# Side-chain replacements in a minibinder against a Bacillales kinase

The starting design was an 85-residue minibinder that laid two helices against a serine/threonine protein kinase from Bacillales.

Target sequence: MSQYKTCPGCGLRLPDRHLDAAERYRASGECRELYHELSAWLMMNQDLGFRAQHAVDAYGAQHSGGVTKNITTAFALIGLYLALEKGFSGRRVQQIHMELARMSIEWPSLEPPAANYAITVADVVRAEEGPAREEMLMEWARCAWDAWRERHDWVRSVCAAHLRLD

Starting binder sequence: SKLKKEAFKIFIPFVKLFDAIMDILEKEKKKIIDDSDDDDDDDEEDLDQKELYLELYLRMVMSDFMYKLYVKVMPEEEEEEDDDE

A model of the two together, with the target as the first chain:
């Protein structure tokens, strides 16, 4: 009999391989392995624009709560905003994250949305390698961002208060 | 190609190693906070920011580095077959 494990963050169901939960994200070990696979693929394909940053932010946004620190969730949401609403490359987003990390800002506890996502990291790794997977990565990022719509105004306000985005 | 699939097997352990390093740093950070005899702990909250800063920086730099290393040690593929036009 095959048993399944549900990822506590994104709700992804995968065959239970008895892997330990992630240490720094509210995520199953099985889910984290798929995230590792995507990360390796991005590295191998010369990620000049650093699209890996969008994967980091999408994953963080879908695995908030529990052991996931407040600053991690806030940065994930800010990163998705910058990528999707401002059109910034992953490299530009990463640079802005570095700037924010030098500021003295108190990051609030942000309650995660319901885990009923249409797209998870599994969909990205299952997409055909190449342009199709890159497109799915950005659809995943949009899925993650849209689930947090009740925090969009807060994210925009934080960015306007602390950043100059021209 | 079959060579690219074999190279992929190198990147997965590296990503796992990076993730494990960050997990260890988180655990050591918590030990330092718990065992600190320093005069005040205003810096405890600052450590979360420093840890995130390090992770952000290392992730990008190591990604660029691993790709450059891969290109140097792997033989060139036959990607110039499209010369026949």
């Amino acid at each position: 009999m095959s048993q399944y494990k549900t990822c506590p963050g994104c709700g992804l169901r995968l065959p239970d391989r008895h892997l330990d939960a992630a240490e720094r994200y509210r995520a199953s070990g099985e889910c984290r392995e798929l995230y590792h696979e995507l990360s390796a693929w991005l590295m191998m394909n010369q990620d000049l624009g650093f699209r890996a940053q969008h994967a980091v932010d999408a994953y963080g946004a879908q695995h908030s709560g529990g052991v996931t620190k407040n600053i991690t969730t806030a940065f994930a949401l800010i990163g998705l905003y910058l990528a999707l609403e401002k059109g910034f490359s992953g490299r530009r987003v990463q640079q802005i994250h570095m700037e924010l990390a030098r500021m003295s800002i108190e990051w609030p506890s942000l309650e995660p949305p319901a885990a009923n996502y249409a797209i998870t990291v599994a969909d990205v790794v299952r997409a055909e390698e190449g342009p199709a997977r890159e497109e799915m990565l950005m659809e995943w990022a949009r899925c993650a961002w849209d689930a947090w719509r009740e925090r969009h105004d807060w994210v925009r306000s934080v960015c306007a208060a602390h950043l100059r985005l021209d | 190609s079959k060579l690219k699939k074999e190279a992929f097997k190198i990147f997965i352990p590296f990503v796992k190693l990076f993730d494990a390093i960050m997990d260890i740093l988180e655990k050591e950070k918590k030990k330092i906070i718990d065992d600190s005899d320093d005069d005040d702990d205003d810096d405890e909250e600052d450590l979360d920011q420093k840890e995130l800063y390090l992770e952000l920086y290392l992730r990008m730099v190591m990604s660029d580095f691993m790709y450059k290393l891969y290109v140097k040690v792997m033989p060139e593929e036959e990607e110039e077959e499209d010369d026949d036009e």

On the binder's first helix, Phe8, Phe11 and Val15 covered the target helix bearing Ala40, Met43 and Met44, while Asp19 and Asp23 paired with target Arg24 and Arg32. The second helix ran from target Ile71 and Ala101, past Met98 and Phe50, to Gln46.

All structures and binding changes were predicted computationally, and none was confirmed by measurement. Each round altered the current lead, initially the starting design, and only improvements were carried forward. Throughout, replaced residues belong to the binder and their contact partners to the target.

## The rim and its salt bridges

Round 1 changed methionine 22, which lay against Arg24, and tyrosine 67, which touched Met44, Asn45 and Gln46, both to phenylalanine. Introduced into this binder, the pair was a predicted setback for binding. Both rings kept the old partners, so the contacts did not explain the loss.

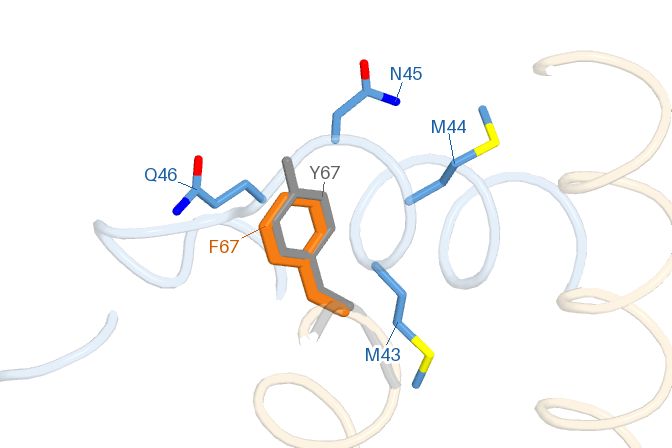
Tyrosine 67 (gray, old) to phenylalanine (orange, new), with target Met43, Met44, Asn45 and Gln46 (blue). These views use one predicted model apiece and draw its polar contacts as dashes; the text counts only contacts that most of the models share.

Round 2 changed glutamate 26, which touched Arg24 and paired with Lys69, to aspartate, and glutamate 45, which had no steady partner, to asparagine. The variant's computed affinity was maintained. Asn45 only grazed Ile105, and Asp26 preserved both contacts, suggesting that a shorter acid sufficed.

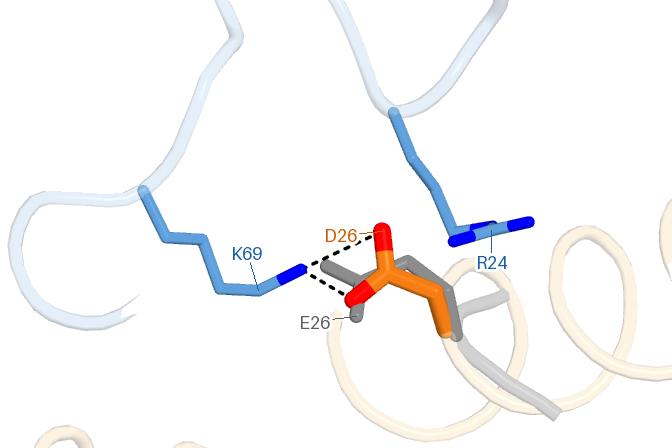
Glutamate 26 to aspartate, with target Arg24 and Lys69.

Round 3 combined glutamate 45 to asparagine with leucine 52 to tyrosine; the leucine had rested on Ile71 and Phe75. With these replacements, binding was expected to stay about the same. Tyr52 added Thr72 and Asn45 met Glu106, but binder Asp64 lost its salt bridge to Arg91, perhaps offsetting those gains.

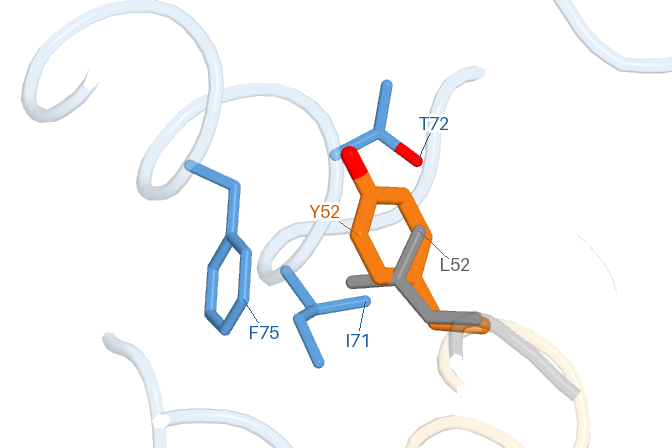
Leucine 52 to tyrosine, with target Ile71, Thr72 and Phe75.

Round 4 changed alanine 7, which brushed Met44, to proline, and glutamate 55, which paired with Arg24, to glutamine. In the prediction, this variant performed worse than the current lead. Pro7 settled against Met44, and Gln55 held Arg24 by a hydrogen bond. Either the lost charge pair or proline's strain on the helix could have been responsible.

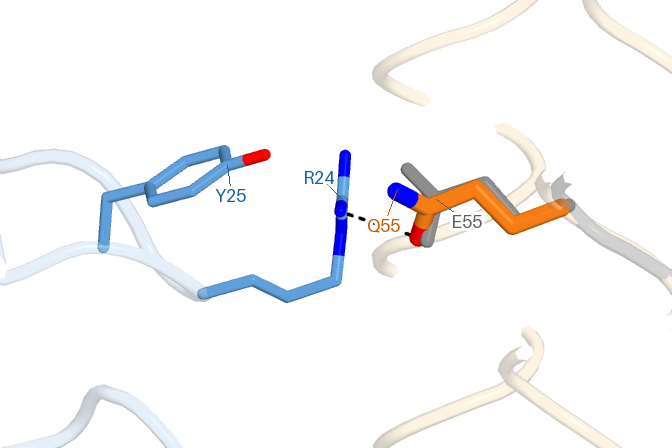
Glutamate 55 to glutamine, with target Arg24 and Tyr25.

## The surfaces around target Met43 and Met98

Round 5 changed phenylalanine 11 to lysine, aspartate 23 to glutamate and tyrosine 57 to lysine. The phenylalanine had covered Ala40, Met43 and Met44, the aspartate had bridged Arg24 and Arg32, and the tyrosine had touched Met98. Together they were a large predicted setback. No reliable bound arrangement emerged, plausibly because two charges replaced rings on nonpolar surfaces.

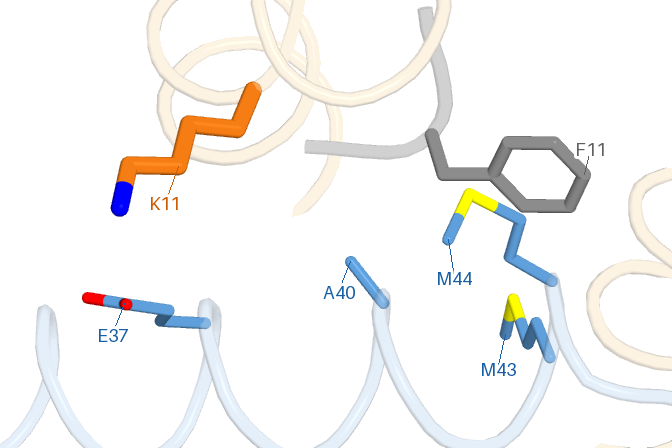
Phenylalanine 11 to lysine, laid onto the earlier design's pose, with target Glu37, Ala40, Met43 and Met44.

Round 6 changed aspartate 48, beside Lys69, to glutamate, and tyrosine 67, over Met44, Asn45 and Gln46, to leucine. Modelled affinity decreased sharply. Glu48 only skimmed Lys69 and Ile71, while Leu67 kept Gln46 but traded Met44 and Asn45 for Leu48. Leucine may have been a poor substitute for the broad ring.

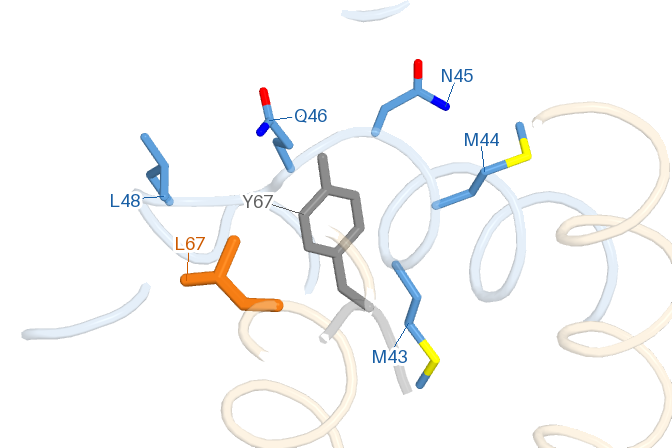
Tyrosine 67 to leucine, with target Met44, Asn45, Gln46 and Leu48.

Round 7 changed lysine 4, which grazed Met44, to threonine; phenylalanine 11, on the Met43 patch, to tyrosine; and tyrosine 53, which covered Met98 and Ala101 and hydrogen-bonded to Arg102, to serine. Binding was expected to weaken greatly. Thr4 met Met44 and Tyr11 kept the old partners, but Ser53 scarcely reached the target, making the missing ring a likely contributor.

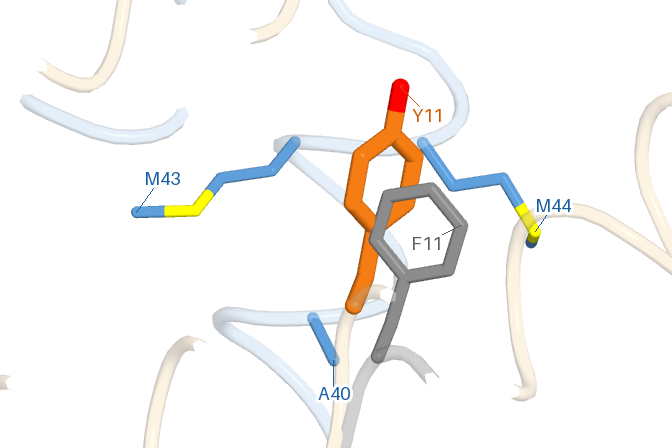
Phenylalanine 11 to tyrosine, with target Ala40, Met43 and Met44.

Round 8 changed aspartate 48, beside Lys69, to glutamine, and tyrosine 53, against Met98, Ala101 and Arg102, to arginine. The variant was predicted to perform far worse than the current lead and could not be placed with confidence. Removing an acid near target Lys69 while adding a base near Arg102 may have made the charges incompatible.

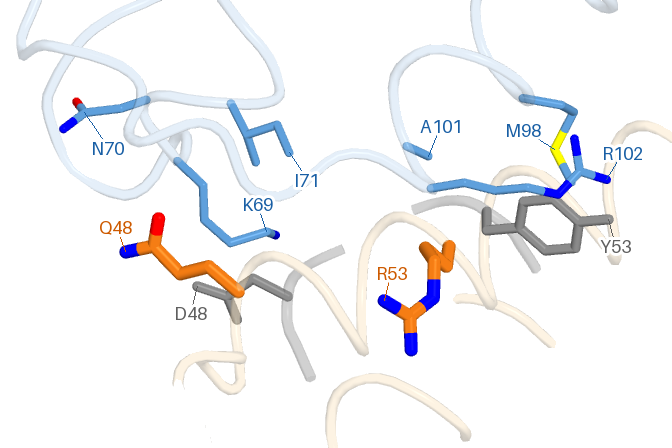
Tyrosine 53 to arginine and aspartate 48 to glutamine, with target Lys69, Ile71, Met98 and Arg102.

Round 9 changed valine 15, nestled among His36, Ser39, Ala40 and Met43, to phenylalanine, and aspartate 64, the partner of Arg91, to asparagine. The pair was a severe setback for computed binding, leaving the binder's position uncertain. Crowding by the ring and removal of the salt-bridging charge were both plausible causes.

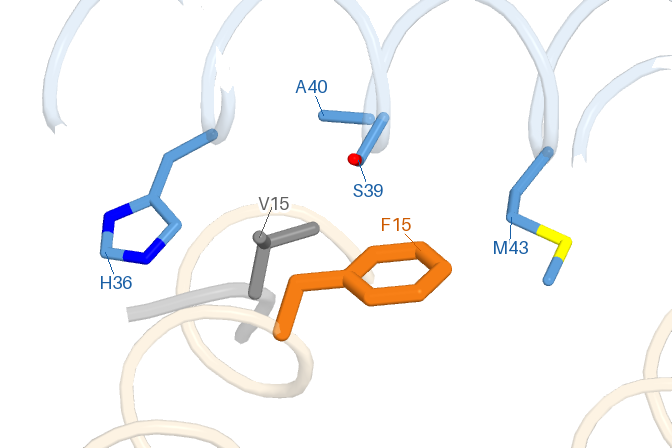
Valine 15 to phenylalanine, with target His36, Ser39, Ala40 and Met43.

## The neighbourhoods of target His97 and His36

Round 10 changed leucine 52, on Ile71 and Phe75, to tyrosine, and leucine 56, on Phe75, His97 and Met98, to threonine. Predicted affinity increased, and the variant became the current lead. Tyr52 hydrogen-bonded to His97, while Thr56 lay against Gln94 and Met98. Because Tyr52 had lacked that bond in round 3, the smaller threonine probably opened room for it.

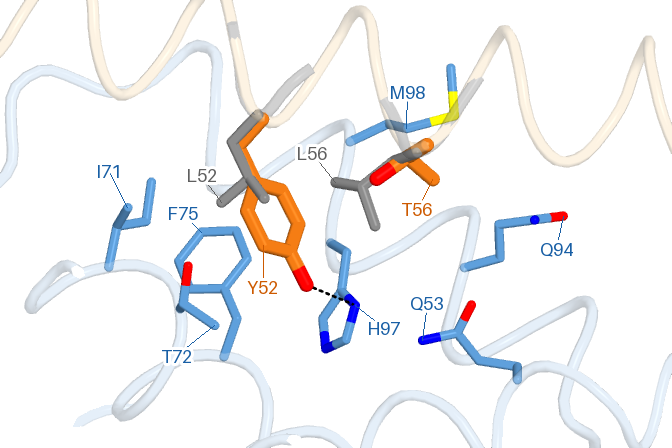
Leucine 56 to threonine and leucine 52 to tyrosine, with target Ile71, Phe75, Gln94, His97 and Met98.

Round 11 changed valine 15, against His36, Ser39 and Ala40, to threonine; methionine 22, on Arg24, to glutamine; and lysine 29, near the like-charged Lys69, to asparagine. Binding was expected to weaken greatly, and no dependable complex was obtained. Threonine matches valine in size, so burying its hydroxyl may have been costly, although that replacement was not isolated.

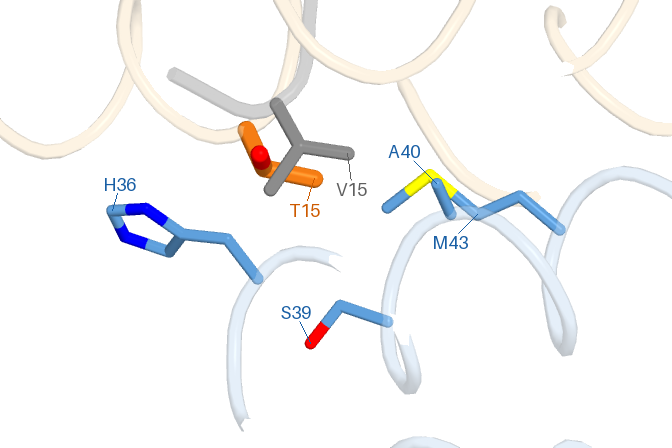
Valine 15 to threonine, with target His36, Ser39, Ala40 and Met43.

Round 12 changed glutamine 49, which touched Ile71 and Ala101 and hydrogen-bonded to the Met103 backbone, to leucine, and methionine 66, on Met43, to isoleucine. The modelled variant performed far worse than the current lead. Ile66 retained Met43, but Leu49 made only glancing contacts, and binder Tyr52 lost His97. The missing hydrogen bonds offered a likely explanation.

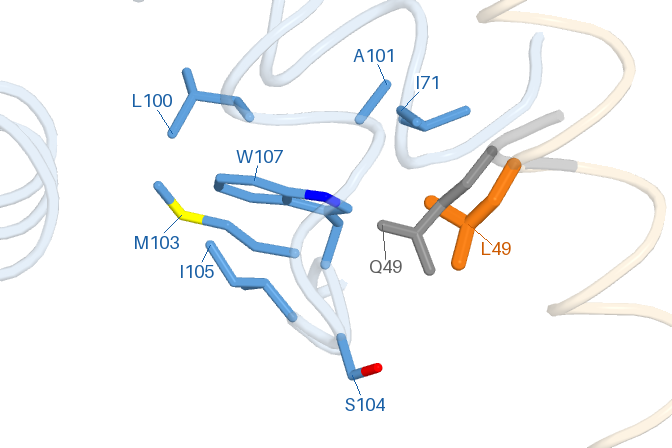
Glutamine 49 to leucine, with target Ile71, Ala101, Met103 and Trp107.

Round 13 changed alanine 7, which brushed Met44, and aspartate 23, which bridged Arg24 and Arg32, both to valine, and tyrosine 53, over Met98, Ala101 and Arg102, to glycine. The combination was a predicted setback. Val7 remained marginal, Val23 touched Glu23 and Arg24 without salt bridges, and Gly53 hardly reached the target. Lost charge pairing and lost packing may both have mattered.

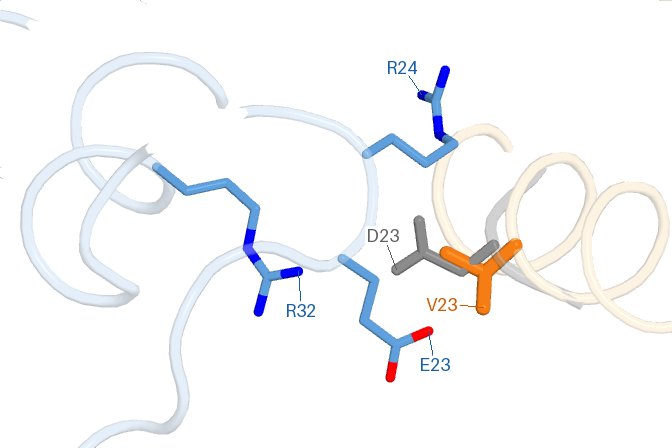
Aspartate 23 to valine, with target Glu23, Arg24 and Arg32.

## The patch around target Phe50

Round 14 changed valine 15, against His36, Ser39 and Ala40, to phenylalanine, and serine 63, against Met43 and Phe50, to asparagine. Computed affinity decreased steeply. Phe15 touched Ala40 and Met43 but left His36 and Ser39, and Asn63 kept only Phe50. As in round 9, the ring seemed too large for the valine's site.

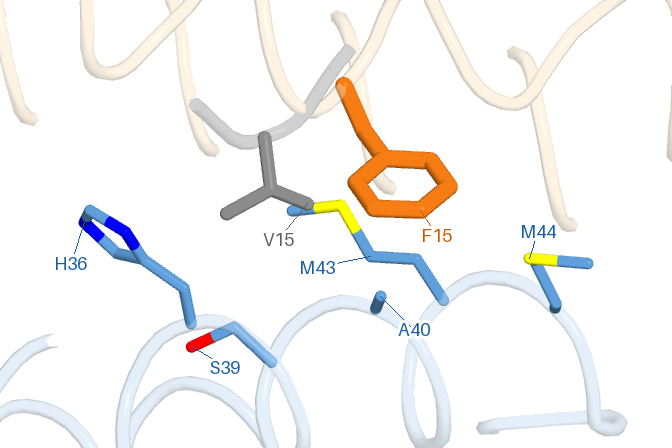
Valine 15 to phenylalanine, with target His36, Ser39, Ala40, Met43 and Met44.

Round 15 changed glutamate 45, now beside Glu106, to asparagine; aspartate 46, without a steady partner, to glutamate; and serine 63, on Met43 and Phe50, to threonine. Binding was expected to improve, and all three replacements entered the current lead. Asn45 hydrogen-bonded to the Ile105 backbone, Thr63 kept both partners, and binder Phe11 and Phe14 gained contact with Met43. Relief of repulsion from target Glu106 may have helped, although Asn45 had also appeared in two neutral variants.

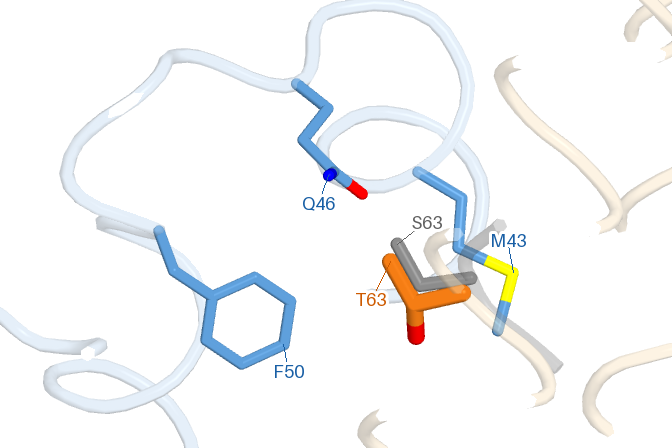
Serine 63 to threonine, with target Met43, Gln46 and Phe50.

Round 16 changed methionine 60, on Gln94 and Met98, to arginine, and threonine 63, on Met43 and Phe50, to tyrosine. The variant was predicted to outperform the current lead and succeeded it. Arg60 lay against Phe50 and hydrogen-bonded to Gln94 and the Arg91 backbone, while Tyr63 added Gln46 and Ala52. Together these contacts apparently outweighed placing a positive charge near target Arg91.

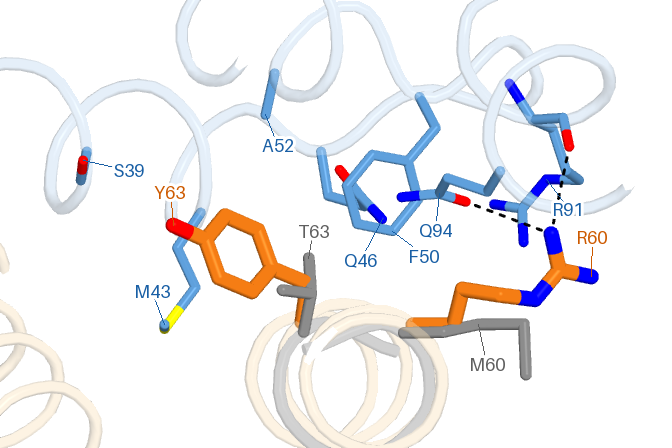
Methionine 60 to arginine and threonine 63 to tyrosine, with target Met43, Gln46, Phe50, Ala52, Arg91 and Gln94.

Round 17 changed arginine 59, against Phe50 and Val56, to phenylalanine, and methionine 66, on Met43, to leucine. The pair was a large setback for predicted binding. Phe59 shifted to Met43 and Ala52, Leu66 had no steady partner, and binder Arg60 lost Phe50. The long, flexible originals probably reached surfaces that their replacements could not.

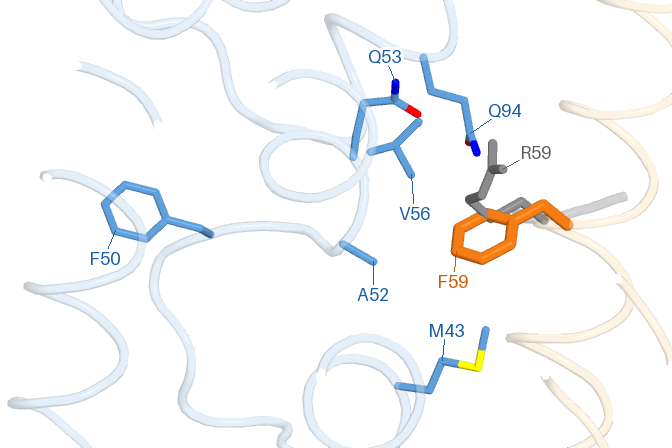
Arginine 59 to phenylalanine, with target Met43, Phe50, Ala52 and Val56.

## The whole interface

The best design came from round 16 and differed from the start by Asn45, Glu46, Tyr52, Thr56, Arg60 and Tyr63. Its interface was modelled with confidence, and its predicted binding was far better than that of the starting design.

Final binder sequence: SKLKKEAFKIFIPFVKLFDAIMDILEKEKKKIIDDSDDDDDDDENELDQKEYYLETYLRRVMYDFMYKLYVKVMPEEEEEEDDDE

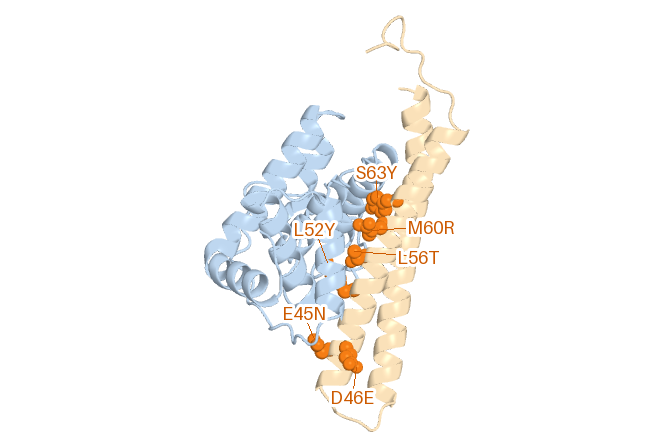
The final complex, with the target pale blue, the binder pale orange and side chains that differ from the start as orange spheres.

On the binder's first helix, the predictions favored Phe8 and Phe11 over the nonpolar patch around target Ala40 and Met44, a small nonpolar residue at 15, and acids at 19 and 23 facing target Arg24 and Arg32. On the second, they favored Gln49 for backbone hydrogen bonds, Tyr52 with a small neighbour at 56 to reach target His97, tyrosines at 53, 63 and 67, and arginines at 59 and 60 beside target Phe50.

Because replacements came in groups and some positions were never varied, these preferences remained inferences. The predictions disfavored variants that put charge on the target's methionine surfaces, added bulk or polarity at binder position 15, removed the ring at 53, or exchanged well-placed polar side chains for hydrophobic ones.